Mutations in a minibinder against a Bacillales DUF1806 family protein

Target, a DUF1806 family protein from Bacillales: MQPIDKVHVKEKLNQFLGQEVYLHLETTTGSYASLLGEKAMSVCAYIRNGKIKYHRGEITGNGPFRVGLKMQDGWVYAEGLTDYEVMEGEQLLLAGHDQEGQLGIALQLSNRPFQN

Starting design, a 78-residue minibinder: QTIEEIIEKYGPQADLLEFLKDLAEKYEDDEELSSQANAYIEAMIASGGFFAINFSDSGRSKKLAKYLNEFLDKLFDQ

Computed backbone of the complex, before any changes:
Amino acid sequence: MQPIDKVHVKEKLNQFLGQEVYLHLETTTGSYASLLGEKAMSVCAYIRNGKIKYHRGEITGNGPFRVGLKMQDGWVYAEGLTDYEVMEGEQLLLAGHDQEGQLGIALQLSNRPFQN
Amino acid sequence: QTIEEIIEKYGPQADLLEFLKDLAEKYEDDEELSSQANAYIEAMIASGGFFAINFSDSGRSKKLAKYLNEFLDKLFDQ
């Protein structure tokens, strides 16, 4: 993965506009694990293969970044994002890592269902 | 302060955590709203700065979802 390029991410968010896309949206409690030792639950999964359609894809900030996906009746929102990857099939992965490199958040978009 | 005043307090550099704190204080007598706002605050603090949510009208509280969507409209409408 590479540090977020805001312009490139905005272009990729725009490529999904107005169509049904599949969403993975996950947070972890990585800071929880460091505070409570490694026995605490450190991973939460909120949405897997959630089907959404959005008409605005927004990214703001200068690191860490905020991303918003405006749907007809609300928003998908993520903050703390630091890194991204564009994968084959035009899948977009956005991720947030803490100062120690531990994953705290992931937002993924795909035009096809994720295989899990 | 009114809910409109809370929303207007925050501009393009808005802080979601501070907005949620102000909302929970303003509506402390609304147990459903304030408990849900505090749950998000606790989640944001526990995450160490990572936060994600789907703010649809079908969320836990329609009132909280409405205020959060209005806040995000303002945040991204610059």
């Amino acid at each position: 993965m590479q540090p977020i390029d805001k312009v490139h991410v905005k272009e990729k968010l725009n490529q999904f506009l107005g169509q049904e896309v599949y969403l993975h949206l996950e947070t972890t409690t990585g800071s929880y694990a460091s505070l409570l030792g490694e026995k605490a639950m450190s991973v939460c999964a909120y949405i897997r293969n959630g089907k959404i359609k959005y008409h605005r894809g927004e990214i703001t900030g200068n690191g860490p970044f905020r991303v918003g996906l405006k749907m007809q009746d609300g928003w998908v929102y993520a903050e703390g994002l630091t890194d991204y990857e564009v994968m084959e099939g035009e899948q977009l992965l956005l991720a947030g890592h803490d100062q120690e490199g531990q994953l705290g958040i992931a937002l993924q978009l795909s035009n096809r269902p994720f295989q899990n | 302060q009114t809910i409109e005043e809370i929303i207007e307090k925050y501009g393009p550099q808005a802080d979601l955590l501070e907005f949620l704190k102000d909302l929970a204080e303003k509506y402390e007598d609304d147990e459903e709203l304030s408990s849900q706002a505090n749950a998000y605050i606790e989640a944001m603090i526990a995450s160490g700065g990572f936060f994600a949510i789907n703010f649809s009208d079908s969320g836990r509280s329609k009132k909280l979802a409405k205020y959060l969507n209005e806040f995000l409209d303002k945040l991204f409408d610059q």

The site lay mostly on the target's β-strands. In the starting model, binder Phe51, Ile53 and Phe55 made backbone hydrogen bonds with target Glu79, Tyr77 and Trp75, pairing the two chains edge to edge. Just before the binder's strand, Phe50 rested against the target around His97 and Ile105, while the binder's fourth helix lay across target Arg66, Trp75 and Tyr77. All structures here, and all gains, losses and ties, were computed rather than measured.

1. Asp77Arg, in the binder's C-terminal loop, yielded a predicted affinity about equal to that of the starting design, which remained the baseline. The aspartate had formed a salt bridge with target Arg56, whereas the arginine only grazed it. The binder also lost the Asp73 salt bridge to target Lys70 and the Phe76 backbone hydrogen bond to target Arg56, but its Asn69 gained a hydrogen bond to target Trp75. Either the new bond compensated or the lost contacts had contributed little.

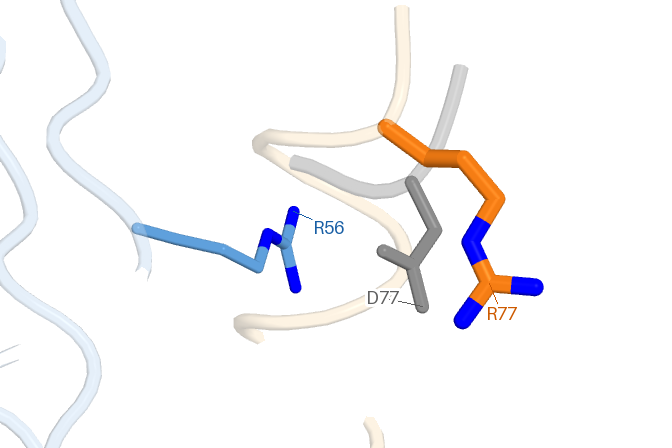
Asp77Arg beside target Arg56, with the old side chain in gray, the new one in orange and the target in blue. Dashes in these pictures mark polar contacts in a single prediction; only those that persist from model to model count as bonds in the text.

2. Met44Leu, in the binder's third helix, was computed to be negative for binding. The methionine had just reached target Glu79, and with leucine the binder could not be placed reliably. The shorter, branched side chain may have fitted poorly, although so faint a contact explained little.

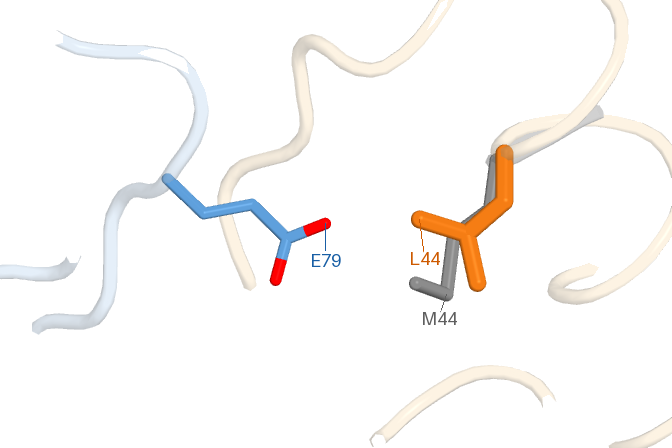
Met44Leu beside target Glu79.

3. For Met44Tyr, the prediction was a gain of affinity. Where methionine had only brushed target Glu79, tyrosine lay against it and formed a hydrogen bond. A long aromatic side chain ending in a hydroxyl suits a neighbouring carboxylate, and probably supplied the reach and polarity that leucine lacked. This variant became the baseline.

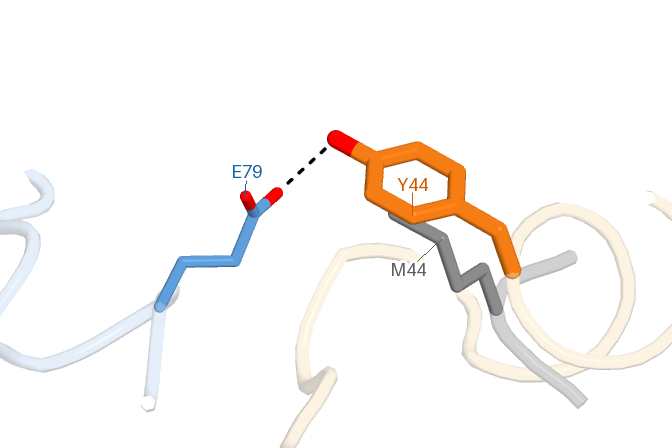
Met44Tyr beside target Glu79.

4. Ile53Arg, in the binder's strand, yielded a much looser binder in the prediction. Isoleucine had both packed against target Tyr77 and paired with its backbone, and the variant had no dependable bound arrangement. A long, charged side chain was presumably hard to accommodate in the middle of the paired strand.

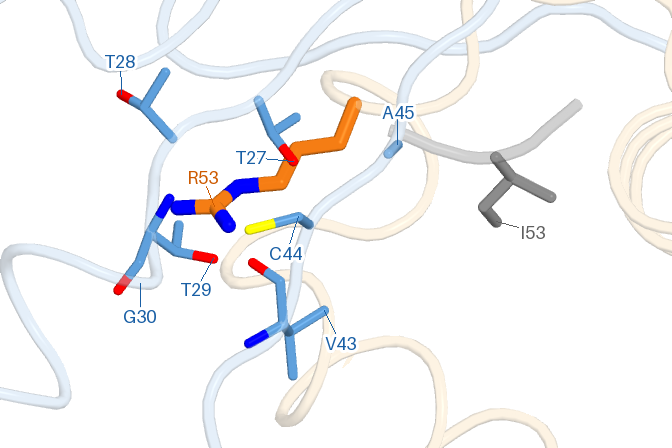
Ile53Arg laid onto the baseline pose, near target Thr27, Thr29, Val43 and Ala45.

5. Leu23Tyr with Phe51Gln was computed to be strongly negative for binding. Binder Leu23, in the second helix, had made no consistent target contact, while Phe51, in the strand, had packed against target Glu79 and paired with its backbone. No convincing complex emerged. Losing the aromatic ring at the interface seemed the likelier cause, but neither mutation was tested alone.

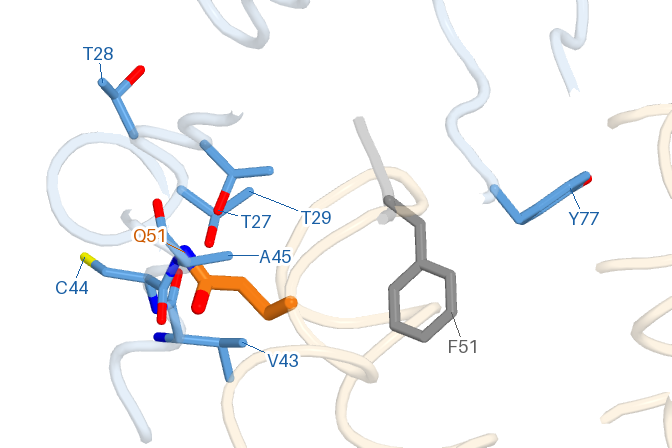
Phe51Gln laid onto the baseline pose, near target Thr27, Val43 and Tyr77.

6. For Ser47Asn, in the binder's third helix, the prediction was a large loss of affinity. Serine had only skimmed target Thr29, yet asparagine left the binder's placement uncertain. That contact did not account for the size of the loss, though there may have been too little room for a larger side chain.

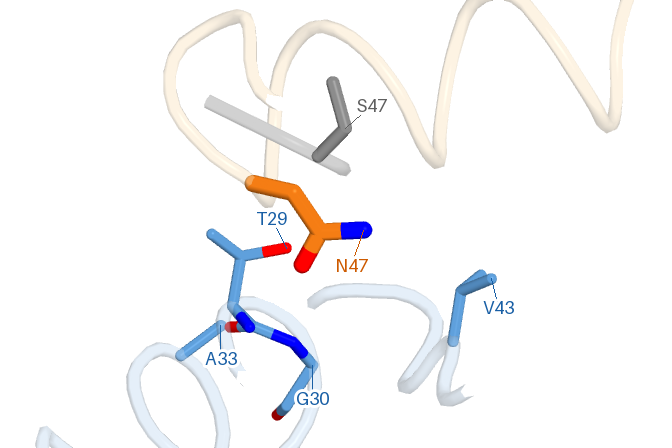
Ser47Asn with target Thr29, Gly30, Ala33 and Val43.

7. Tyr44Lys and Phe51Lys together were predicted to yield a far looser binder. Both binder residues had packed against target Glu79, and the double mutant found no reliable position. Lysines might seem natural partners for a glutamate, but their charge apparently could not replace the aromatic packing. How the loss divided between the mutations was unresolved.

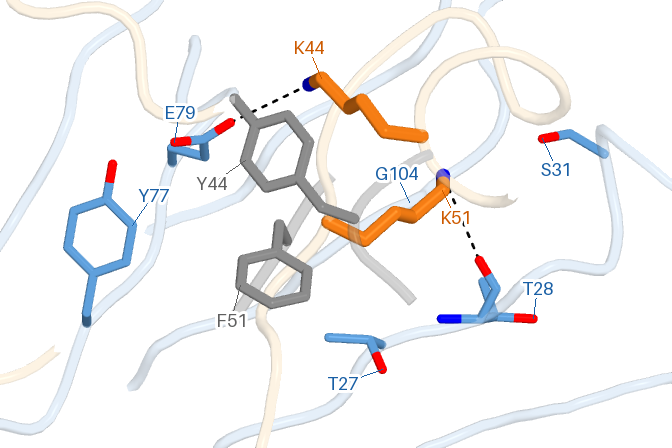
Tyr44Lys and Phe51Lys near target Thr27, Tyr77 and Glu79.

8. Phe50Leu, in the loop before the binder's strand, came out strongly negative for computed binding. The ring had nestled against target Gly80, Gly96, His97, Asp98, Gly104 and Ile105, and with leucine the complex was poorly defined. Glycines leave backbone exposed, and a broad, flat ring probably covered that surface better than a branched aliphatic group could.

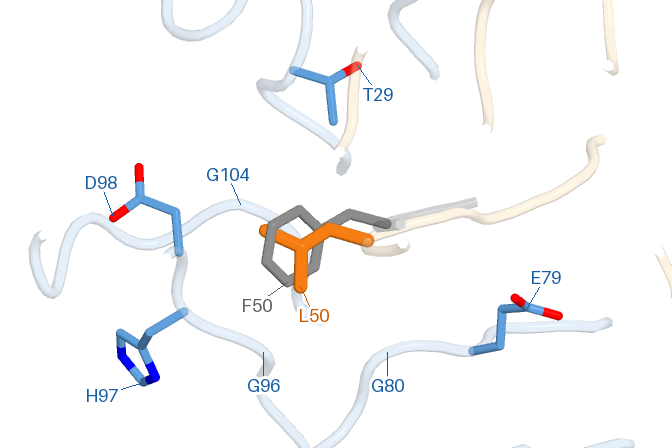
Phe50Leu with target Gly80, Gly96, His97, Asp98 and Gly104.

9. For Ala43Glu, in the binder's third helix, the predicted outcome was a loss of affinity. Glutamate pressed against target Val43, which alanine had scarcely reached, putting a charge beside a hydrophobic side chain. Elsewhere, binder Phe55 lost its packing against target Trp75, and binder Asp57 lost its backbone pairing with target Asp73. The like charges of those aspartates also separated, but that relief was apparently not enough.

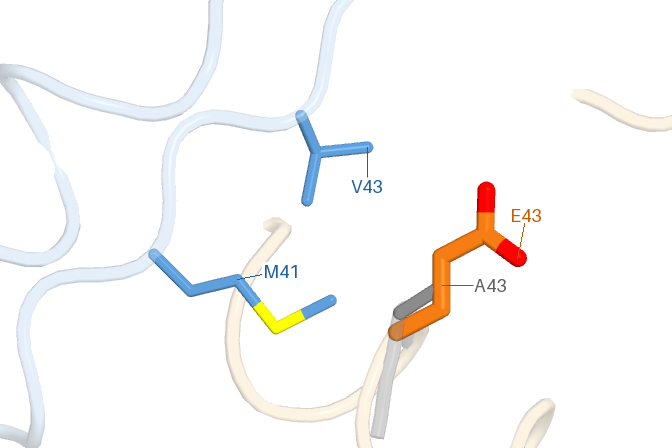
Ala43Glu with target Met41 and Val43.

10. Phe76Asn, in the binder's fourth helix, yielded much weaker predicted binding. Phenylalanine had sat among target Glu58, Thr60, Arg66, Val67, Gly68, Trp75 and Tyr77, with its backbone hydrogen-bonded to target Arg56. The variant could not be positioned with any certainty, suggesting that a small polar amide could not fill the space the ring had occupied.

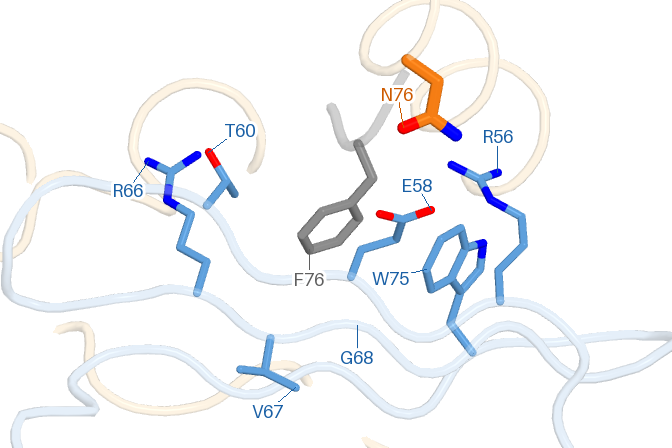
Phe76Asn laid onto the baseline pose, among target Glu58, Thr60, Arg66, Gly68 and Trp75.

11. Asp77Trp was computed to be negative for binding relative to the baseline. In this background the binder's aspartate made only glancing contact with target Arg56, and tryptophan did no more. Binder Asp73 meanwhile lost its hydrogen bond to target Trp75. Unlike the earlier arginine, the bulky indole seemed to disturb its neighbours with nothing gained in return.

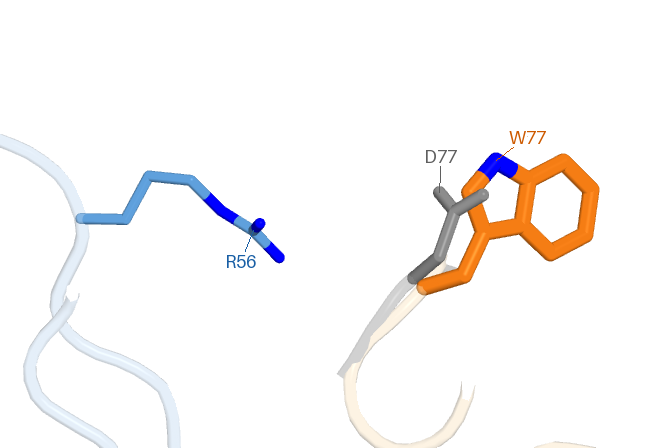
Asp77Trp beside target Arg56.

12. For Ile53Leu with Arg60Phe, the prediction was a large gain of affinity. Binder Leu53 kept the backbone pairing and packing with target Tyr77 and also reached target Val43, a good match for an aliphatic side chain. In a binder loop, Phe60 lightly touched target Ser42, where arginine had had no lasting contact. Binder Leu75 lost its packing against target Arg66. A better hydrophobic fit along the strand was plausible, but the credit could not be assigned to either mutation. Both entered the baseline.

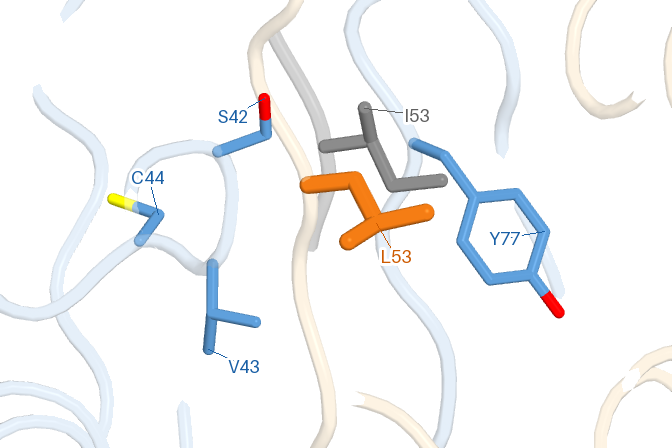
Ile53Leu with target Ser42, Val43, Cys44 and Tyr77.

13. Ser61Arg, in the same binder loop, was predicted to yield a far looser binder. Serine had made no persistent contact with the target, and the arginine variant gave no trustworthy complex. The contacts offered no explanation, though the loop's conformation may have depended on a small residue here.

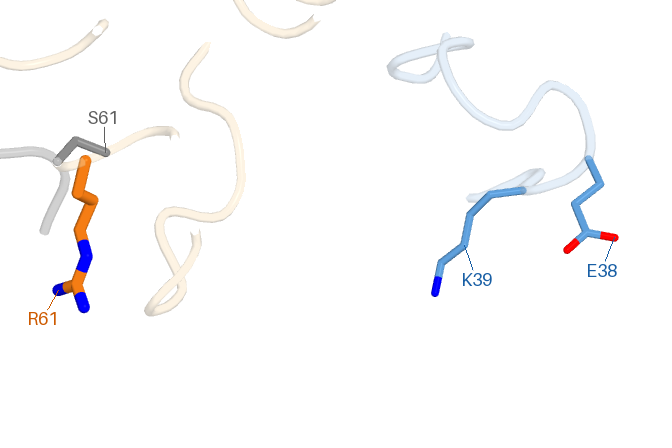
Ser61Arg with target Glu38 and Lys39.

14. Ser56Asn with Phe76Ala was computed to be strongly negative for binding. In the loop after the binder's strand, Asn56 packed against target Asp73, which serine had only brushed. Binder Ala76 retained contact with target Glu58 and Trp75 but lost the rest of the ring's packing and the backbone bond to target Arg56. Binder Asn69 gained a hydrogen bond to target Trp75, while binder Phe51 stopped packing against target Glu79. Removal of the ring was the likelier cause, given Phe76Asn, although Ser56Asn could have contributed.

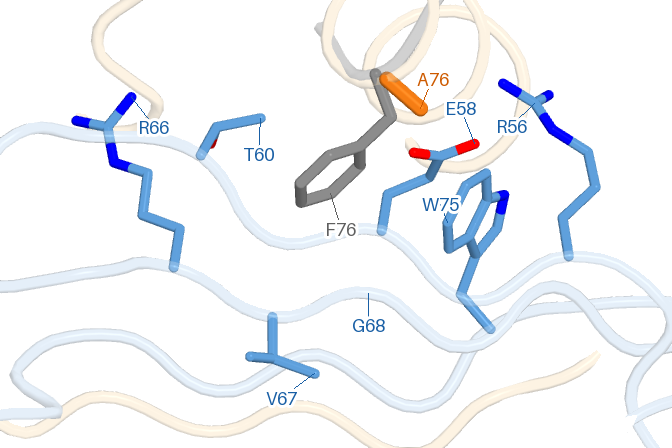
Phe76Ala among target Arg56, Glu58, Thr60, Arg66 and Trp75.

15. For Ala14Gly, in the loop before the binder's second helix, the predicted outcome was a gain of affinity. The backbone hydrogen bond to target Arg66 persisted. Binder Leu75 regained its packing against that arginine, while binder Leu16 lost its packing against target Tyr77. Glycine's greater backbone freedom may have let the loop settle more comfortably. The mutation was carried into the baseline.

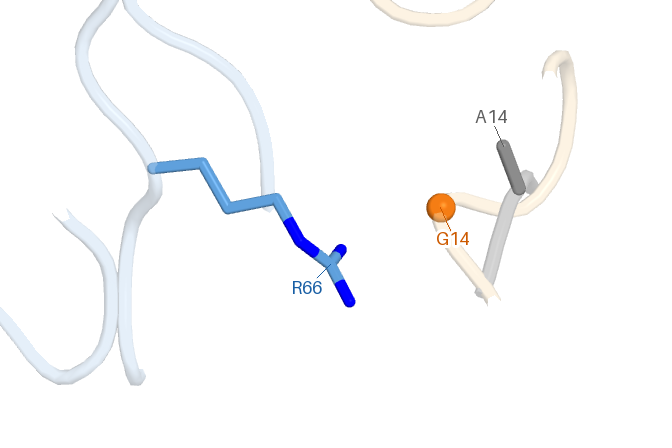
Ala14Gly beside target Arg66.

16. Phe76Tyr yielded a looser binder in the prediction. Tyrosine kept much of the ring's packing and added hydrogen bonds to the backbone of target Arg66 and Gly68, but no longer packed against target Arg66, Val67 or Tyr77. Binder Asn54 gained packing against target Val76 and binder Asn69 a hydrogen bond to target Lys70, while binder Asp77 lost its salt bridge with target Arg56. The new bonds probably did not repay the cost of burying a hydroxyl and disturbing the ring's fit.

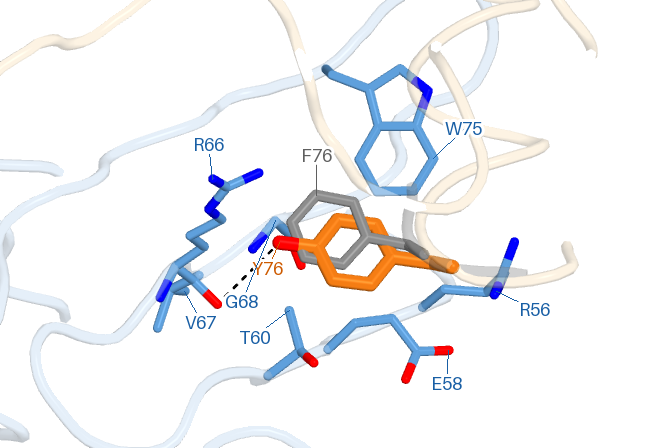
Phe76Tyr among target Arg56, Arg66, Val67, Gly68 and Trp75.

The best design was variant 15, which carried Ala14Gly, Met44Tyr, Ile53Leu and Arg60Phe and was predicted to bind far better than the start, with a confidently modelled interface.

Its sequence: QTIEEIIEKYGPQGDLLEFLKDLAEKYEDDEELSSQANAYIEAYIASGGFFALNFSDSGFSKKLAKYLNEFLDKLFDQ

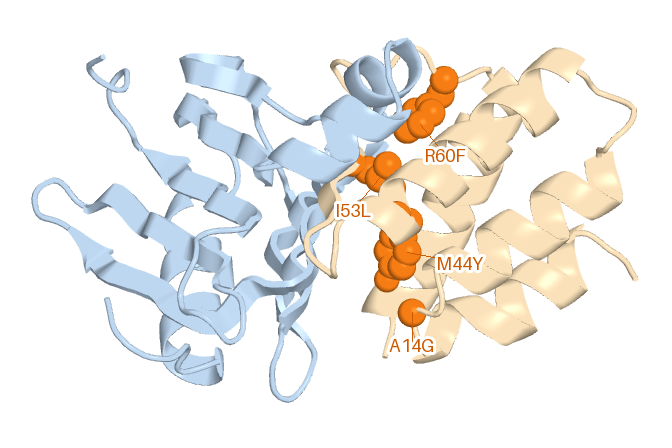
The final complex, with the target in pale blue, the binder in pale orange and the side chains that differ from the start as orange spheres.

Overall, the predictions favored a binder that paired its backbone at positions 51, 53 and 55 with target Glu79, Tyr77 and Trp75, and set a phenylalanine into each of the neighbouring patches. Binder Phe50 covered the glycine-rich surface around target His97, and binder Phe76 sat among target Thr60, Arg66 and Trp75, supported by Leu72, Asp73 and Leu75 on its own helix. Near target Glu79, the preferred binder residues were the hydrogen-bonding Tyr44 and probably an aromatic at 51. Glycine was favored at binder position 14, as was leucine at 53 in combination with phenylalanine at 60.

On the binder, the models argued against shrinking the rings at 50 or 76, adding a hydroxyl at 76, or placing leucine at 44 or tryptophan at 77. They also disfavored glutamate at 43, arginine at 53, and the larger replacements tried for the serines at 47 and 61. Even beside the target's charged residues, close aromatic and hydrophobic fit appeared to matter more for predicted affinity than matching charges.